Client: How does a small helical binder grip a site where greasy side chains lie among charges and exposed backbone? My target is a heme-binding protein from Nostocales.

Target sequence: MNNYSIGHIQAQKLVVAAIDEAQKQKLSVAISVVDLGGHLVAFTRLDGTSYSANDASRRKAVAACNFKTPTHILFQIAKNDSDMSNALWKDPHIFIFPGGFPIMDGAYCIGGIGVAGGNYIQDQSIAEAALAMI

Starting minibinder: SDDDDDRDEQEERARRFMELFLEIAEKKGDEKTAKIIEMIIDVIEKGGADPDFQEKIEEIFKEN

Modelled complex:
Amino acid sequence: MNNYSIGHIQAQKLVVAAIDEAQKQKLSVAISVVDLGGHLVAFTRLDGTSYSANDASRRKAVAACNFKTPTHILFQIAKNDSDMSNALWKDPHIFIFPGGFPIMDGAYCIGGIGVAGGNYIQDQSIAEAALAMI
Amino acid sequence: SDDDDDRDEQEERARRFMELFLEIAEKKGDEKTAKIIEMIIDVIEKGGADPDFQEKIEEIFKEN
Repeated sequence: MNNYSIGHIQAQKLVVAAIDEAQKQKLSVAISVVDLGGHLVAFTRLDGTSYSANDASRRKAVAACNFKTPTHILFQIAKNDSDMSNALWKDPHIFIFPGGFPIMDGAYCIGGIGVAGGNYIQDQSIAEAALAMI
Repeated sequence: SDDDDDRDEQEERARRFMELFLEIAEKKGDEKTAKIIEMIIDVIEKGGADPDFQEKIEEIFKEN
């Protein structure tokens, strides 16, 4: 009933907004948008970005989508206990460094966005700015 | 479909992680972390969050 996933048009708009923000900050990042199933819908790696940022950005998007929670919150939770940390960092589908956000339509999560390649503050700010622009 | 099954499995896995984490936080007496985890379980079950969800969590982190 409330099982709406983000489509490619909205996902592409988010990626473009993130590219614009990264360029304003003069940063090279990778940006991933996933649907509710954790499947990639849109992606760009800016020129000069390490290839490792591809997978990192996708896994941040998946983490935020799965937990309906920004990855910087999951990151703080992981710092509190070694068993929580171990469970979160060992999961091959997620990556909980800052830069991942659930994509919201009103109160409902419709997917996830992840940014990787900058530092944690930069990755987070790019994702936040992209979400604010649409 | 297979895509709906993937979403359901990921959400159930995420919920089980947070339920385990709640038990750990409660055993340690970490009330701030337990409160945050309960909020995350609620948003996973509802499929989303009120607009002030992130702000409310940040306020809990600042409670010292």

Consultant: It must cover the nonpolar surface while leaving polar groups a partner or access to water. Initially, binder helices 1 and 2 meet around target F67, helix 3 lies against target I73, and a binder loop hydrogen-bonds to the backbone of target A107 and C109. All structures and binding effects here are computed estimates, still needing experimental confirmation.

Client: As a first step, would F21V+I44V+G48S in the binder disrupt binding?

Consultant: Yes, predicted binding is badly disrupted. V21 keeps target M84 and L88 but loses target A87, while V44 still meets target F67. S48 settles against target A107 and Y108, and the neighbouring binder G47 loses its backbone bond to target C109. Thinner packing or a disturbed loop could be responsible.

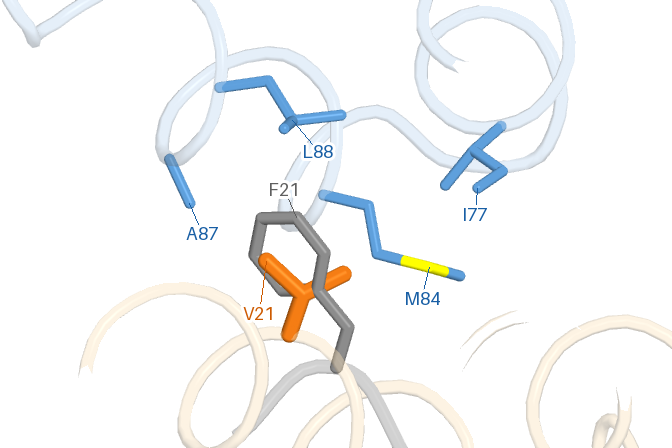
F21V beside target M84, A87 and L88, with the old side chain gray, the new one orange and target residues blue. Throughout, dashed lines are the polar contacts of just the one model drawn; only those that persist from model to model count as bonds in the text.

Client: Is the D2N+L20E+G47L variant a weaker or stronger partner?

Consultant: Much weaker, in the prediction. Binder positions 2 and 20 make no lasting contact before or after. L47 trades glycine's backbone bond to target C109 for contact with target M1 and Y108, and hydrogen bonds to target N80 disappear. The loop may need glycine's flexibility.

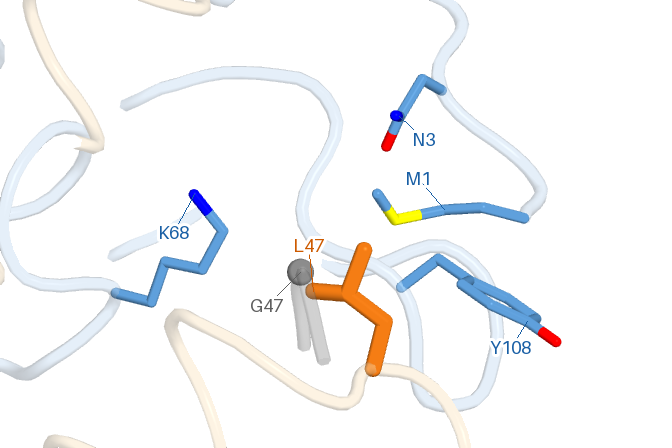
G47L beside target M1 and Y108.

Client: Is R7K+K28Y+I44Q better, worse, or the same as the incumbent?

Consultant: Far worse, as modelled. In the incumbent, R7 touches target N3 and L36, K28 pairs with target D81, and I44 lies against target F67. The variant cannot be placed reliably, so its contacts are unknown. Removing a charge pair and putting an amide beside an aromatic ring are plausible costs.

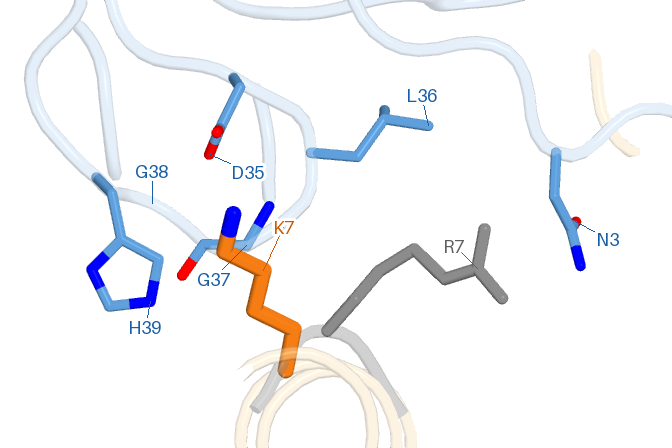
R7K laid onto the incumbent's pose, near target N3, D35 and L36.

Client: Would V43L+A49S be a stronger or weaker candidate?

Consultant: Weaker, the prediction suggests. L43 only grazes target K68, which valine rests against. S49 keeps the backbone bond to target A107, adds a bond to target K68's backbone, and touches target P102 and M104. However, helix 3 exchanges contacts, losing target P70 and Q76, which may help offset those gains.

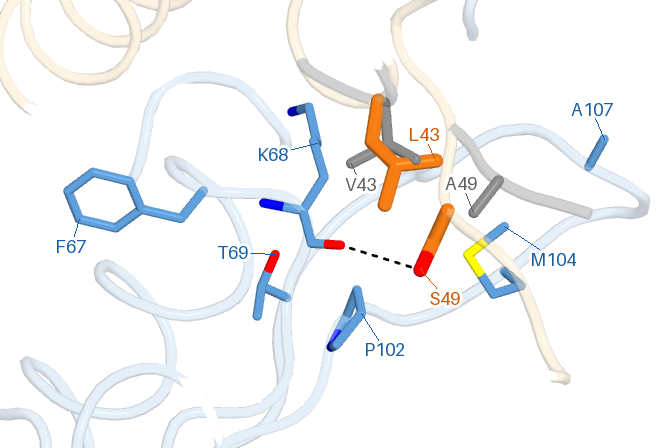
V43L+A49S near target K68, P102, M104 and A107.

Client: Any binding benefit from Q10H+M18Y+I44Y?

Consultant: None; it is a large predicted liability, with no dependable bound arrangement. The incumbent's Q10 bonds to target G37's backbone, while its M18 and I44 both touch target F67. Two bulky tyrosines might crowd that ring, though no mutation is isolated.

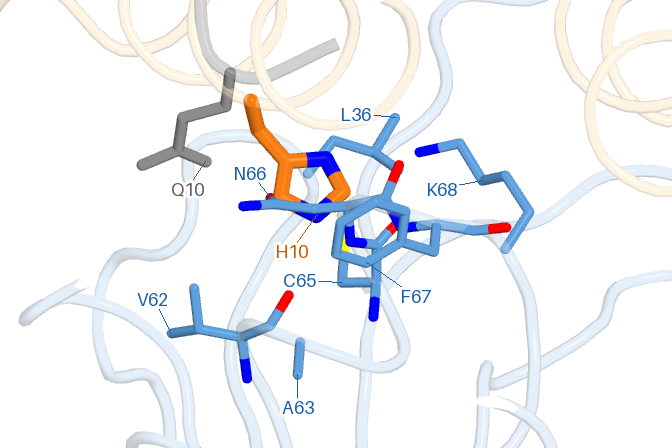
Q10H laid onto the incumbent's pose, near target L36 and N66.

Client: Does Q10M+E11S sacrifice binding strength?

Consultant: No, predicted strength is about preserved. M10 gives up the bond to target G37 but touches target N66 and H93. S11 loses the salt bridge to target K68. Those polar links seem dispensable or compensated. The starting design remains the incumbent.

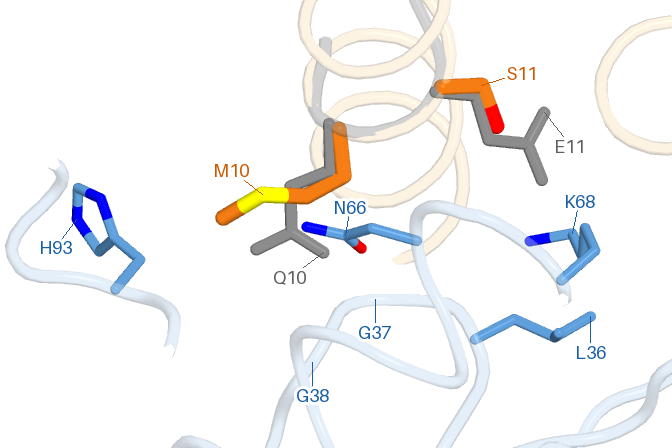
Q10M+E11S near target G37, N66, K68 and H93.

Client: Would Q10N+T33I disrupt binding?

Consultant: No, it enhances predicted binding. The shorter N10 keeps glutamine's contacts with target G37 and N66. On helix 2, I33 replaces a hydrogen bond to target N80 with packing against target N80 and M84. Covering that methionine is a plausible gain, though either mutation could contribute. Both carry forward.

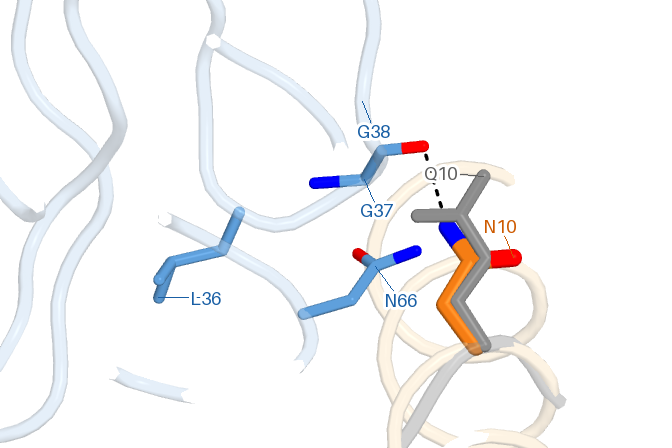
Q10N beside target G37 and N66.

Client: Is I24Q+I33V+I44S a weaker or stronger partner than this new incumbent?

Consultant: Far weaker, as computed, and without a trustworthy pose. The incumbent's I24 and I33 cover target M84, and its I44 meets target F67. Making these side chains smaller or polar probably strips away hydrophobic contact at both patches.

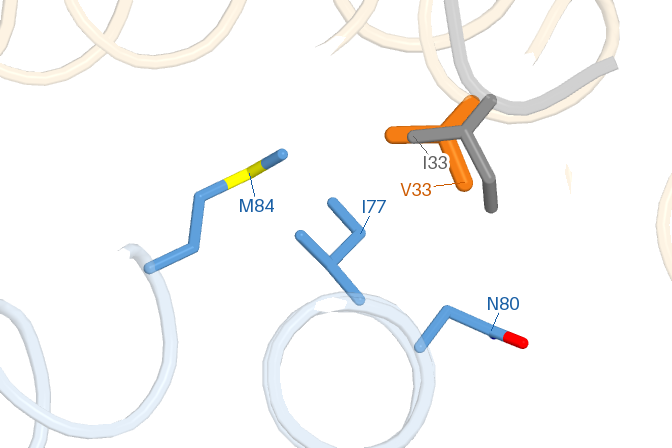
I33V beside target I77, N80 and M84.

Client: Is D3L+L20E+V43A better, worse, or the same?

Consultant: Better, by prediction. Binder D3, early in helix 1, sits near the like charge of target D35. Leucine only brushes that region but presumably relieves the repulsion. Binder position 20 still has no stable contact, and A43 largely withdraws from target K68. The mutations share the credit, and all join the incumbent.

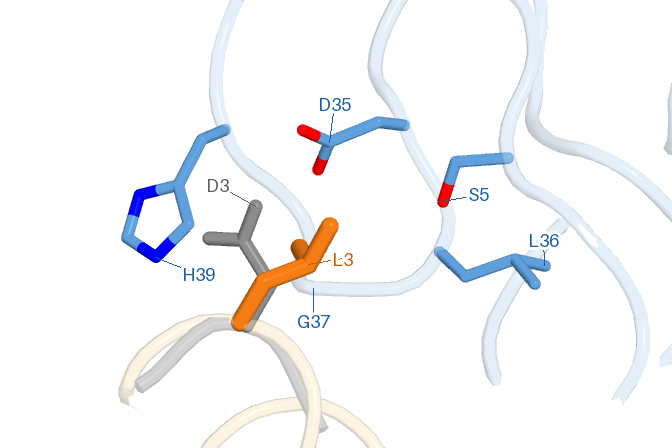
D3L near target S5, D35 and H39.

Client: Would N10L+F21N+F53L be a stronger or weaker candidate?

Consultant: It is expected to be much weaker. L10's side chain cannot hydrogen-bond to target G37. N21 keeps target M84 but loses target A87 and L88, a nonpolar patch that probably suits an amide poorly. L53 retains target T69 and adds target I73, while binder E11 loses its salt bridge.

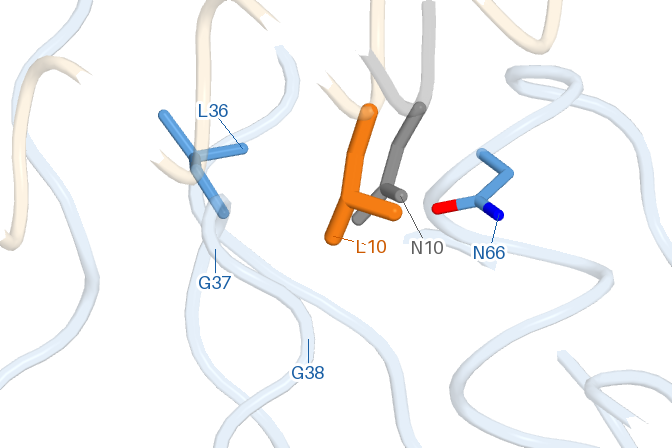
N10L beside target G37 and N66.

Client: Any binding benefit from G47D+F53M+F61L?

Consultant: None; this step is a predicted liability. D47 keeps the backbone bond to target C109 but loses the incumbent's bond to target N3. On helix 3, M53 scarcely reaches target T69, while L61 still meets target Q76. Binder R13 also loses its salt bridge to target D91. Several small losses may add up.

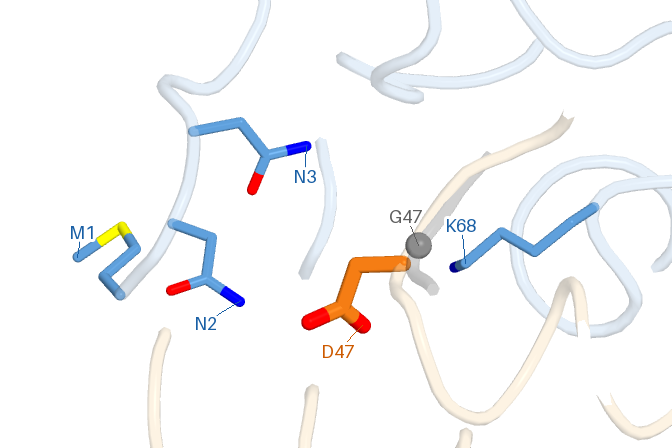
G47D near target M1, N3 and K68.

Client: Does N10L+Q54H sacrifice binding strength?

Consultant: Yes, modelled strength falls. H54 touches target P70 and I73 just as glutamine does. L10 keeps target N66 but loses the bond to target G37. That could matter, yet Q10M+E11S loses the same bond harmlessly, so the contacts don't fully explain the drop.

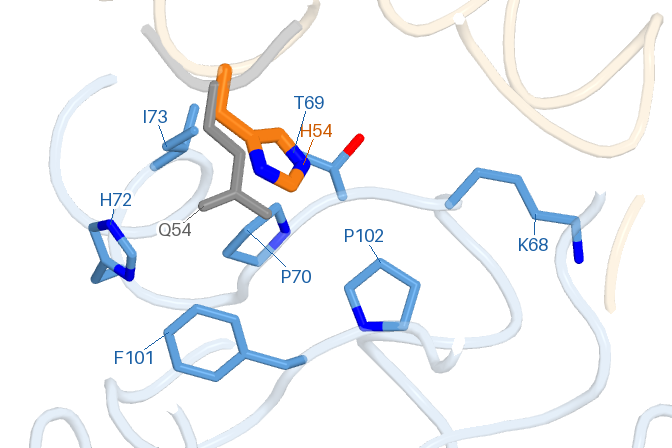
Q54H beside target P70, H72 and I73.

Client: Would E11Q+F53Y disrupt binding?

Consultant: No, predicted binding looks undisturbed. Q11 forfeits the salt bridge to target K68. Y53 keeps an aromatic ring against target T69 and adds a hydrogen bond to it, while binder I40 loses touch with that residue. Gains and losses may cancel, and the incumbent stays.

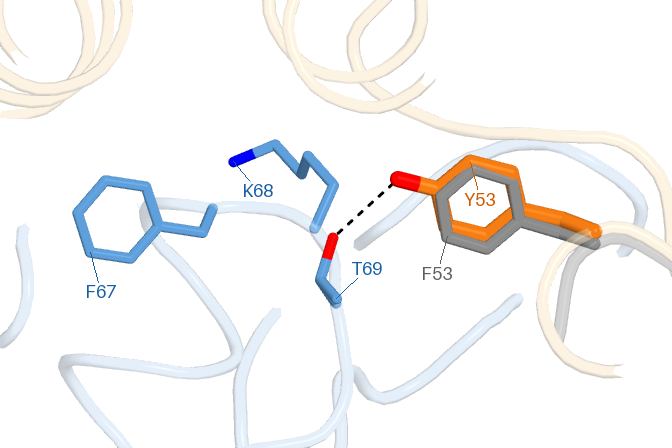
F53Y beside target K68 and T69.

Client: Is D2N+F21V a weaker or stronger partner?

Consultant: Apparently neither, as computed, so the incumbent stands. Binder position 2 still has no regular partner. V21 again keeps target M84 and L88 without target A87, and binder E20 gains a salt bridge to target K90. A smaller hydrophobe seems adequate in this background.

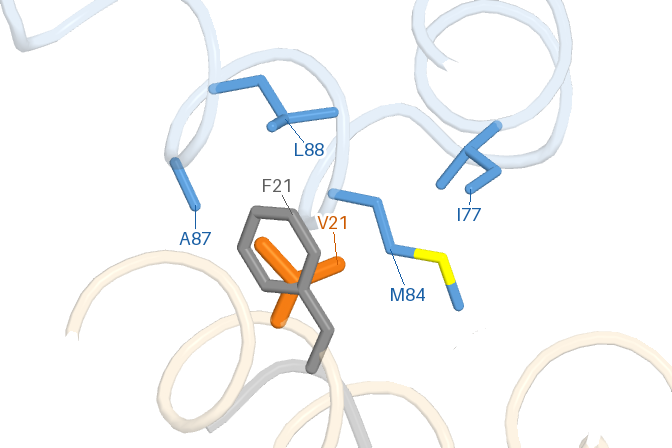
F21V beside target M84, A87 and L88.

Client: Is F17I+E23A+I44V better, worse, or the same?

Consultant: About the same in the prediction, so nothing carries forward. I17 keeps target F67 and exchanges target A87 and D91 for target I94. V44 also holds target F67, and binder position 23 stays out of contact. With F21V and I44V each tolerated, suspicion for the first step shifts toward G48S, although their combination or the different background could also explain it.

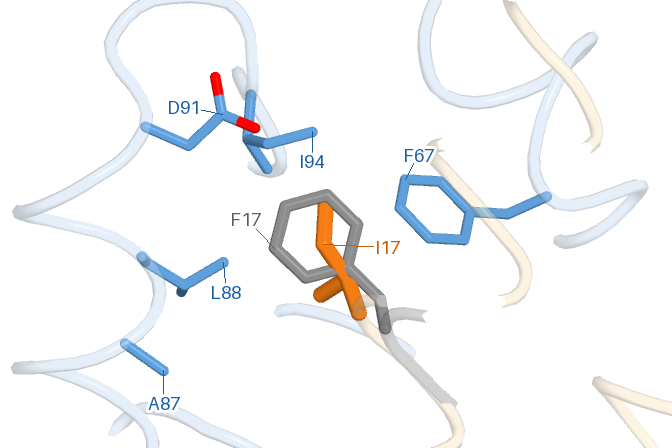
F17I near target F67, D91 and I94.

Client: Would A43V+A49E+I57T be a stronger or weaker candidate?

Consultant: Far weaker, the prediction says. V43 regains target K68, E49 keeps the backbone bond to target A107, and T57 still touches target I73, though binder R13 loses its salt bridge. These contacts hardly explain so large a fall. Partly burying a charge in the loop, or a hydroxyl against isoleucine, may be costly.

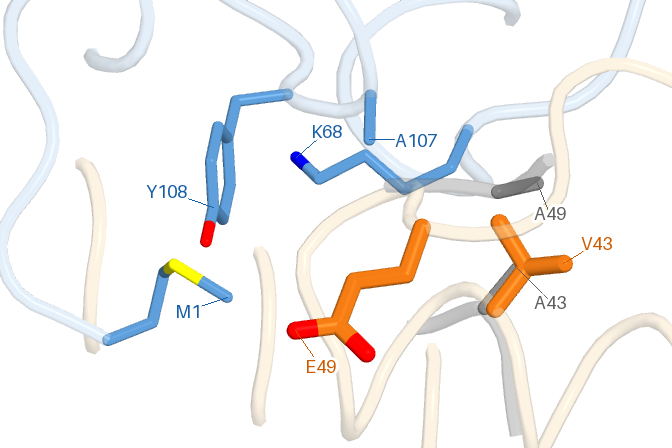
A43V+A49E near target K68, A107 and Y108.

Client: Which design comes out best overall?

Consultant: The one carrying D3L+Q10N+L20E+T33I+V43A. It is predicted to bind far better than the start, with a confidently modelled interface.

Final sequence: SDLDDDRDENEERARRFMEEFLEIAEKKGDEKIAKIIEMIIDAIEKGGADPDFQEKIEEIFKEN

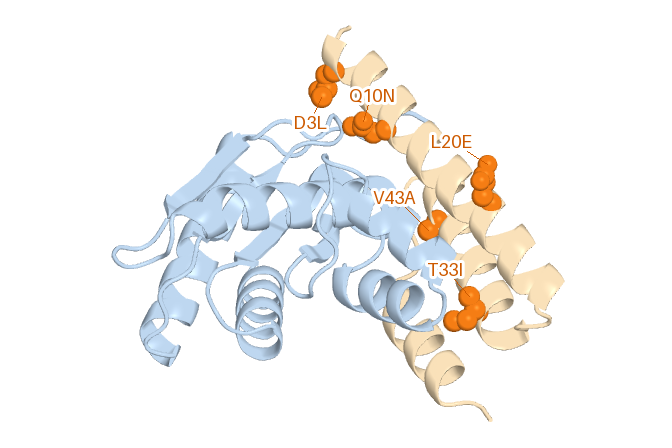
The final complex, target pale blue and binder pale orange, with side chains that differ from the start as orange spheres.

Client: So what does this target want from a binder?

Consultant: The predictions favor nonpolar cover for two patches: binder positions 14, 17, 18 and 44 around target F67, and binder positions 21, 24 and 33 around target M84. Smaller hydrophobes can serve at binder positions 17, 21 and 44, but every combination putting a polar group at 21, 24 or 44 fares far worse.

They also favor the binder's small G47, G48 and A49 loop, which pairs with target backbone, an aromatic ring at binder position 53 against target T69, and binder I57 against target I73. At the rim, an amide at binder position 10 suits target G37's backbone, and an uncharged position 3 seems preferable near target D35. The salt bridge to target K68 looks optional.

Avoid enlarging the loop residues, adding polarity over the greasy patches, or facing acid with acid. Since every step combines mutations, these preferences remain inferences.